Engineer: A loop proline, with several binder side chains gathered around it, marks this site on bacterial tRNA (cytidine(34)-2'-O)-methyltransferase.

The target is: MFNIVLVEPEIPPNTGNVIRLAANTGCRLHLVEPLGFSMDDKHMRRAGLDYHEYAQVLRHANWQALLDSQQPQPGRLFAMTTQGTSSLYDMRFLPGDWLVFGSETKGLAPEVREFFPAIQRLKVPMRPDQRSLNLSNTVAVTVFEAWRQNGFAGATCLPNIE

The starting minibinder, 81 residues long, is: NREREEEEERRRKFEELRGLMERLLERLERWGGSEILKRRVKWLMEMLQFMYENKASVAEMDKLERRYEKVLAMAEEEERQ

Co-folded model of the target and the binder:
């Protein structure tokens, strides 16, 4: 499906929501340390996650460690940032793509952001002068657009409305 | 003319940096450098090719060159041991 990367996430409920989202969508979730919390944090457990959902999360000591171990194709990584030059809706996503998100308070570390050429730094369109979206919302919007483009492959059914 | 000069500068930067990376990879292969460093150089070469084909600026390629310089420094340290 897709690879979700949270770089140095800081807020336990946001990461908990993304773990649930990854399970719901069949995405693989990667966390790049340092984390601003312990994986045992009770605020993450309040999201109702079970052990299986936690066990599927991959952790990496730093950005280079992720690159070394996962060997993502260079043209198939995309950084979501408010300073992006292209809309995520203008990008064609493919299965196995890497969707990279920064910390809640600092965004992407400069070292990580500098590895993405401008065309791979994407943003969610918003009205002018608005605060950034919550991290888990940004991840959800991005993953579902990428999944929509791929025909919701792997979905078992869509809920009937009325 | 300005657009032509900018494209020529981009091409020169790409060829220069590609040459540096190719020579580092050959050097690592010749002296038996670590597999991790070889993989990092190959990854940088793939990224450089992708960036050039997608009209990355000289400034963007300069950023990639800084990562190359870190790998070069690590390779030189390995050779000295």

Analyst: All structures and binding outcomes here are computed, not measured. On the binder's second helix, Trp43, Glu46 and Met47 surround that proline, target Pro74, while Arg40 pairs with target Asp68. The third helix lies along target Glu114 to Ala118.

Engineer: Are the binder mutations Arg39 to Ser and Lys63 to Asn deleterious to binding?

Analyst: No, they are predicted to be about neutral, so the starting design remains the current lead. Arg39 grazes target Asp68 and Gln71, whereas serine hydrogen-bonds to Gln71. Asn63 largely gives up lysine's contact with target Glu114, but binder Arg67 gains a hydrogen bond to the target's Glu111 backbone. These shifts may cancel.

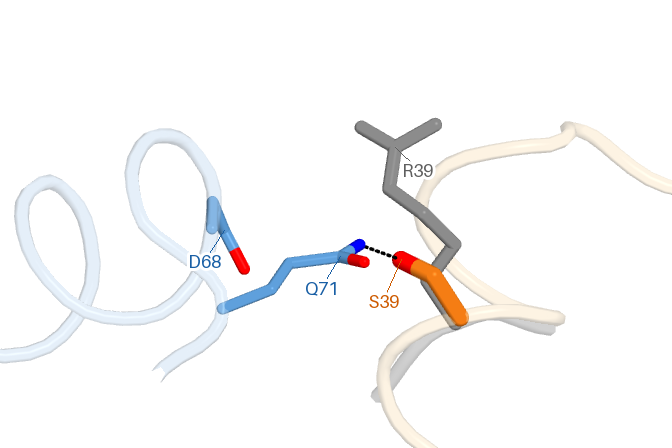
Arg39 to Ser beside target Asp68 and Gln71, with the old side chain gray, the new orange and target residues blue. Throughout, dashed lines are the polar contacts of just the one model drawn; the text counts only contacts that most of the models share.

Engineer: Can the variant with Phe50 to Leu and Arg66 to Gly out-bind the current lead?

Analyst: No, it falls short in the prediction, with no reliable placement. Phe50 rests against target Gly75, Ile119 and Gln120, while Arg66 only brushes target Glu114. Leucine may cover that loop surface less well, and flexible glycine may loosen the third helix.

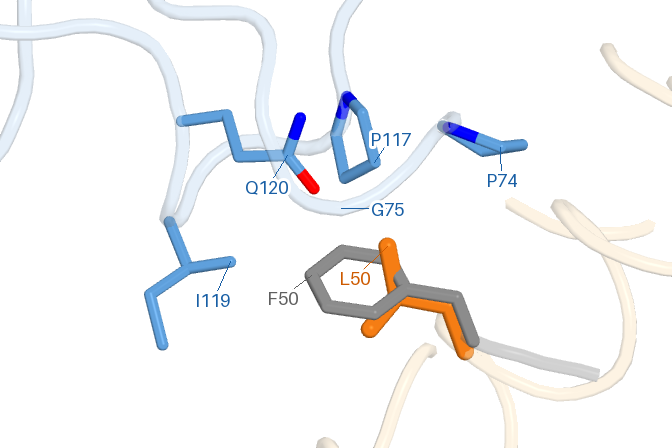
Phe50 to Leu near target Gly75, Ile119 and Gln120.

Engineer: What's the verdict on Phe50 to Tyr with Asn54 to Val?

Analyst: Unfavourable, with weaker predicted binding. Tyrosine keeps target Gly75 and Gln120 but loses Ile119, which valine also reaches less well than asparagine. Uncovering that hydrophobic side chain may be the cost, through either mutation.

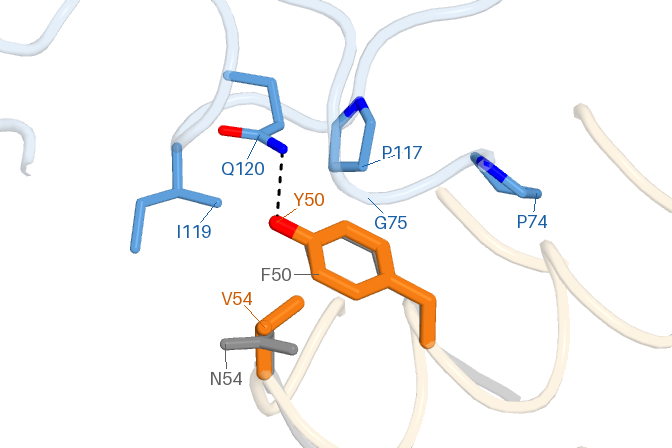
Phe50 to Tyr and Asn54 to Val near target Gly75, Ile119 and Gln120.

Engineer: With Phe50 to Asn and Lys70 to Tyr, would binding suffer?

Analyst: Yes, modelled binding would suffer. No dependable pose emerges, but small, polar asparagine seems a poor substitute for a ring lying against target Ile119. Binder Lys70, on the third helix, has no stable contact to lose.

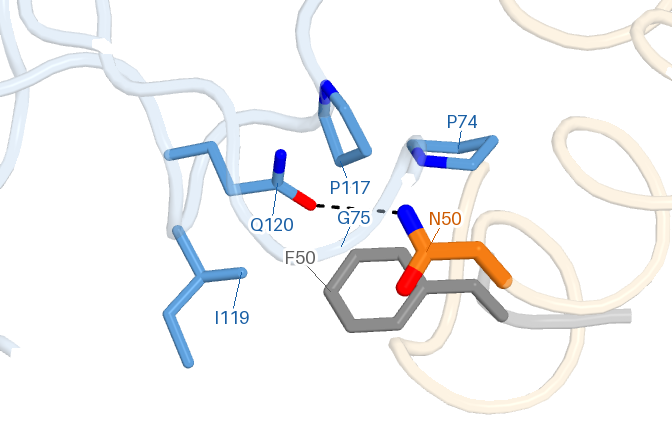
Phe50 to Asn beside target Gly75, Ile119 and Gln120.

Engineer: Do Phe50 to Trp and Leu64 to Met disrupt association with the target?

Analyst: Yes, predicted association is severely disrupted, and the pose is uncertain. Tryptophan may be too bulky for phenylalanine's place between the target loops. Leu64 makes no lasting target contact, though replacing it could disturb the binder's own packing.

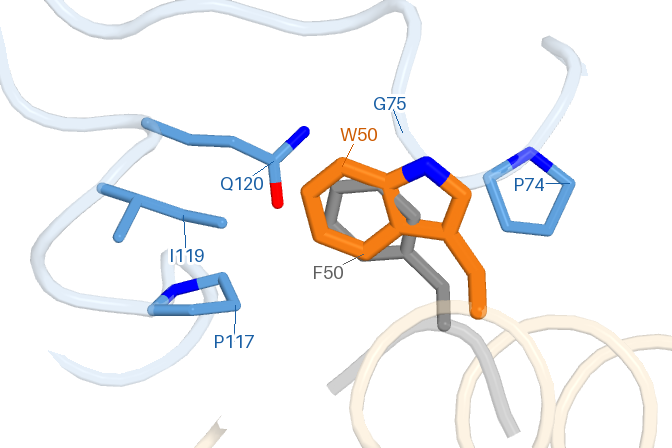
Phe50 to Trp with target Gly75, Ile119 and Gln120.

Engineer: True or false: against the current lead, Ile36 to Val with Arg66 to Pro changes binding very little.

Analyst: False; computed binding deteriorates. Valine, like isoleucine, skims target Asp68, while proline drops arginine's faint contact with target Glu114. Binder Glu60 stops packing against target Pro117, and binder Lys63 approaches the like-charged target Arg121. Proline lacks a backbone hydrogen-bond donor and may distort the third helix.

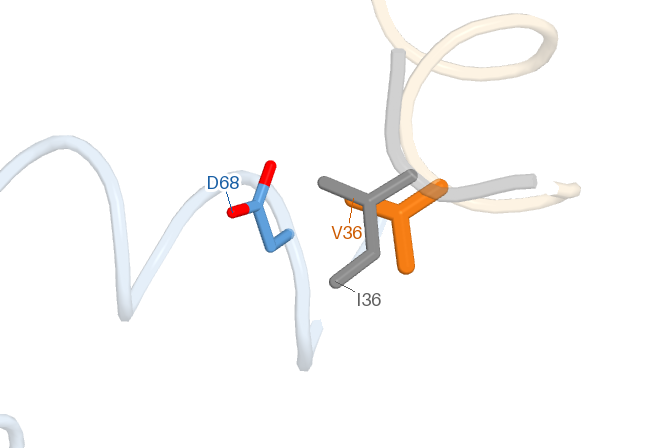
Ile36 to Val beside target Asp68.

Engineer: Is Trp43 to Val with Arg67 to Trp deleterious?

Analyst: Yes, strongly so in the prediction, which yields no trustworthy pose. Trp43 lies against target Pro74 and hydrogen-bonds to the target's Pro72 backbone; valine's side chain has neither the reach nor the donor. A bulky ring may also fit poorly where Arg67 meets target Phe115.

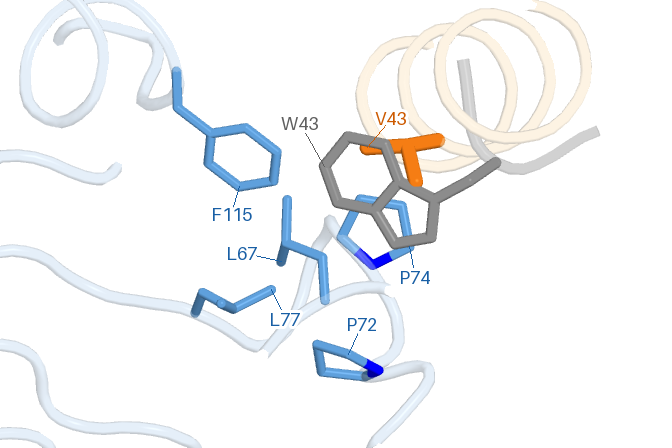
Trp43 to Val among target Pro72, Pro74 and Phe115.

Engineer: Can Met51 to Ile with Arg67 to Leu out-bind the current lead?

Analyst: No, it is predicted to fall far short, without a settled pose. Met51 contacts target Pro117 and Arg67 contacts target Phe115. Both are long and flexible, so shorter, branched replacements may fail to reach.

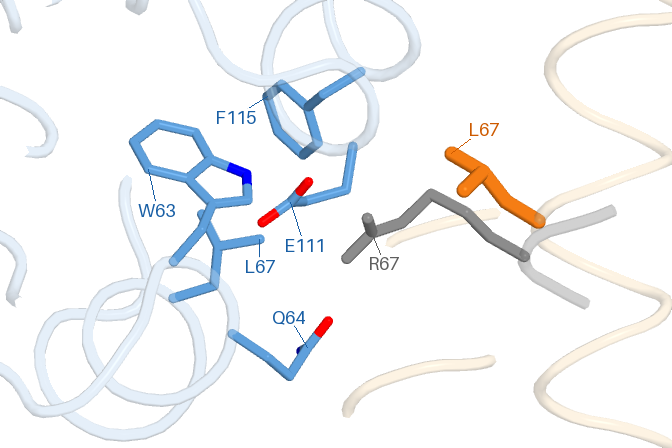
Arg67 to Leu near target Gln64, Glu111 and Phe115.

Engineer: What's the verdict on Asn1 to Ser with Met47 to Lys?

Analyst: Favourable: predicted binding improves, and both enter the current lead. Position 1 has no steady contact either way. Lysine keeps methionine's packing against target Pro74 and adds hydrogen bonds to target Gln120 and the backbones of Pro74 and Phe115. Its amine plausibly suits exposed loop carbonyls, though this round doesn't isolate it. Binder Trp43 also gains target Leu77, and binder Arg67 forms a salt bridge with target Glu114.

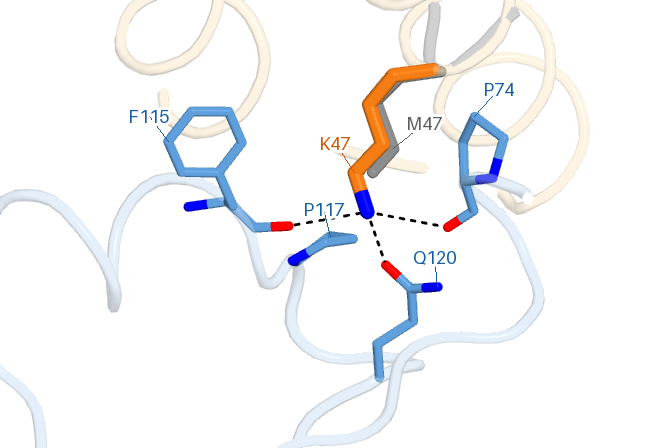
Met47 to Lys among target Pro74, Phe115 and Gln120.

Engineer: If Trp43 to Phe and Ala75 to Val were made, would binding suffer?

Analyst: Yes, predicted binding would suffer badly, leaving no reliable pose. In the current lead, Trp43 nestles among target Leu67, Pro74, Leu77 and Phe115 and bonds to the Pro72 backbone. Phenylalanine's smaller ring cannot donate that hydrogen bond. Binder Ala75 has no regular target contact.

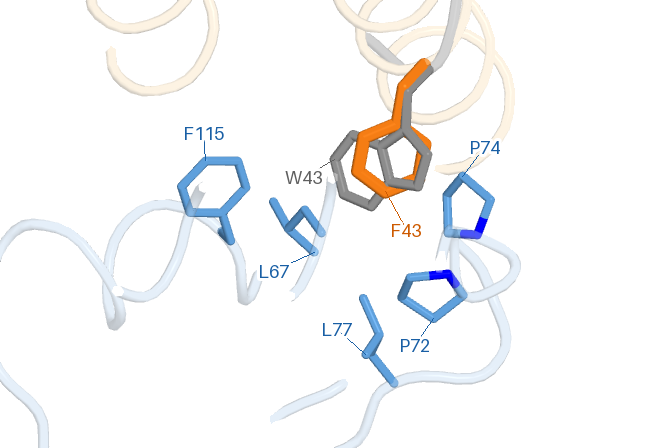
Trp43 to Phe, laid onto the earlier design's pose, near target Pro72, Pro74 and Leu77.

Engineer: Does Trp43 to Phe with Lys63 to Asn disrupt association?

Analyst: Yes, modelled association is heavily disrupted, and the new contacts are uncertain. Lys63 leans on target Glu114, but its mutation was tolerated in the first round, so suspicion falls on losing tryptophan.

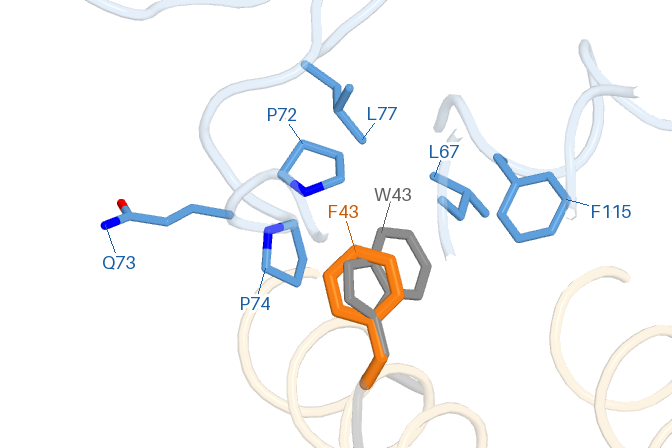
Trp43 to Phe, overlaid on the earlier design's pose, with target Pro72, Gln73 and Pro74.

Engineer: True or false: Trp43 to Phe with Ser57 to Leu changes binding very little.

Analyst: False; predicted binding deteriorates sharply, again without a credible placement. Ser57 sits in a binder loop with no persistent target contact, which also suggests the missing indole ring matters.

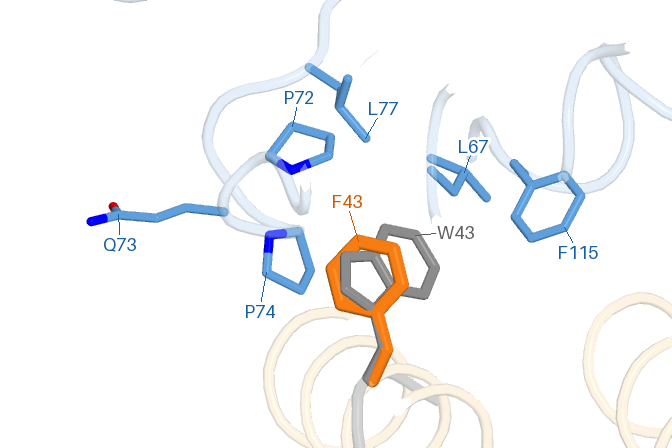
Trp43 to Phe, placed on the earlier design's pose, near target Leu67, Leu77 and Phe115.

Engineer: Is Glu60 to Asp with Lys63 to Asn deleterious?

Analyst: No, it is predicted to be advantageous, and both carry forward. Aspartate keeps glutamate's contact with target Pro117 and hydrogen bond to the Ala118 backbone, adding a salt bridge to target Arg121. Asn63 still meets target Glu114, now with packing from binder Arg67, while binder Glu46 eases off target Pro74. A shorter acid and less nearby positive charge may together suit Arg121.

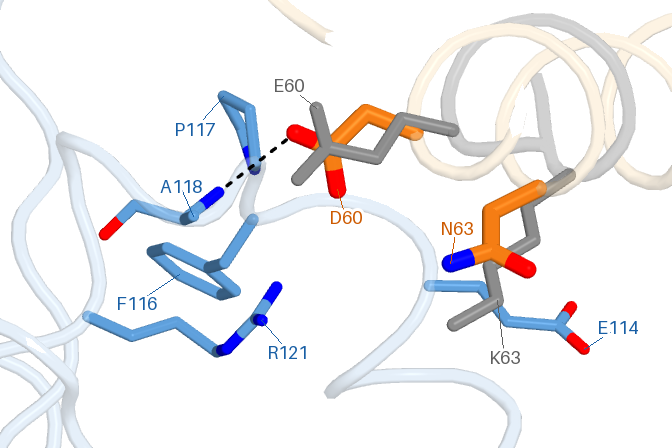
Glu60 to Asp and Lys63 to Asn beside target Glu114, Pro117, Ala118 and Arg121.

Engineer: Can Phe14 to Tyr with Glu46 to Gln out-bind the current lead?

Analyst: Yes, it is predicted to, and both are kept. Position 14, on the first helix, has no steady target contact either way, and glutamine, like glutamate, only grazes target Pro74. The contacts don't explain this gain.

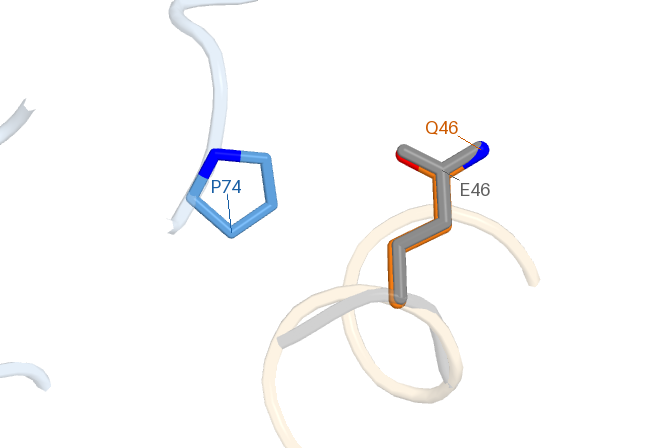
Glu46 to Gln beside target Pro74.

Engineer: What's the verdict on Glu35 to Gln with Trp43 to Phe?

Analyst: Unfavourable, with much weaker predicted binding. Neither residue at 35 steadily engages the target. Phenylalanine retains target Leu67, Pro74 and Phe115 but loses Leu77 and the Pro72 hydrogen bond. Despite new contacts elsewhere, binder Lys47 loses its bond to target Pro74, and binder Asp60 its bridge to target Arg121.

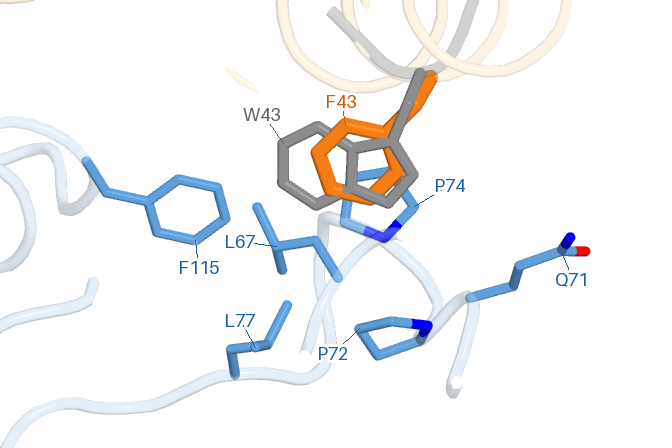
Trp43 to Phe among target Leu67, Pro72, Pro74 and Leu77.

Engineer: With Glu5 to Arg and Trp43 to Phe, would binding suffer?

Analyst: Yes, computed binding would suffer greatly. Position 5 makes no stable contact before or after. Phenylalanine again loses target Leu77 and Pro72, and binder Lys47 its Pro74 bond, while binder Arg67 swaps target Glu114 for Glu111. Trp43 to Phe never appears alone, but the repeated pattern suggests tryptophan helps seat its neighbours.

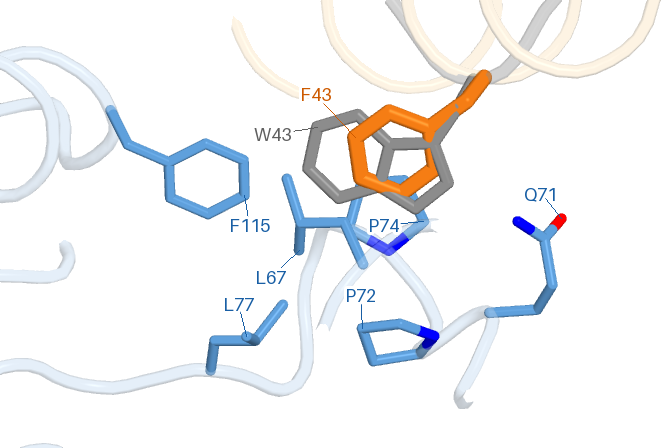
Trp43 to Phe with target Pro72, Pro74, Leu77 and Phe115.

Engineer: Which design is best overall?

Analyst: The one carrying Asn1 to Ser, Phe14 to Tyr, Glu46 to Gln, Met47 to Lys, Glu60 to Asp and Lys63 to Asn. Its predicted binding is far better than the start's, with a confidently modelled interface.

Its sequence is: SREREEEEERRRKYEELRGLMERLLERLERWGGSEILKRRVKWLMQKLQFMYENKASVADMDNLERRYEKVLAMAEEEERQ

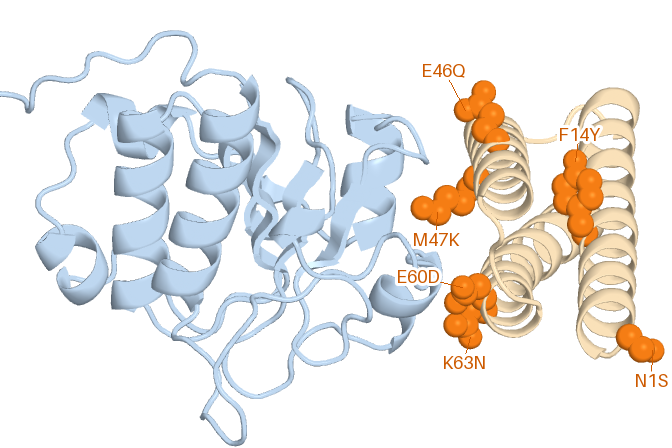
The final complex, with the target pale blue, the binder pale orange and side chains differing from the start as orange spheres.

Engineer: What does this target want from a binder?

Analyst: The predictions favour side chains that both cover its loops and bond to their backbone. On the binder's second helix, that means tryptophan at 43 and lysine at 47, supported by Phe50, Met51 and Asn54 around target Pro117 and Ile119, and Arg40 opposite target Asp68. On the third, they favour a short acid at 60 for target Arg121, neutral asparagine at 63, and arginines at 66 and 67 for target Glu114. With the caution that every mutation came paired, they argue against shrinking Trp43, replacing Phe50, putting branched side chains at 51 and 67, or placing helix-breaking glycine or proline at 66.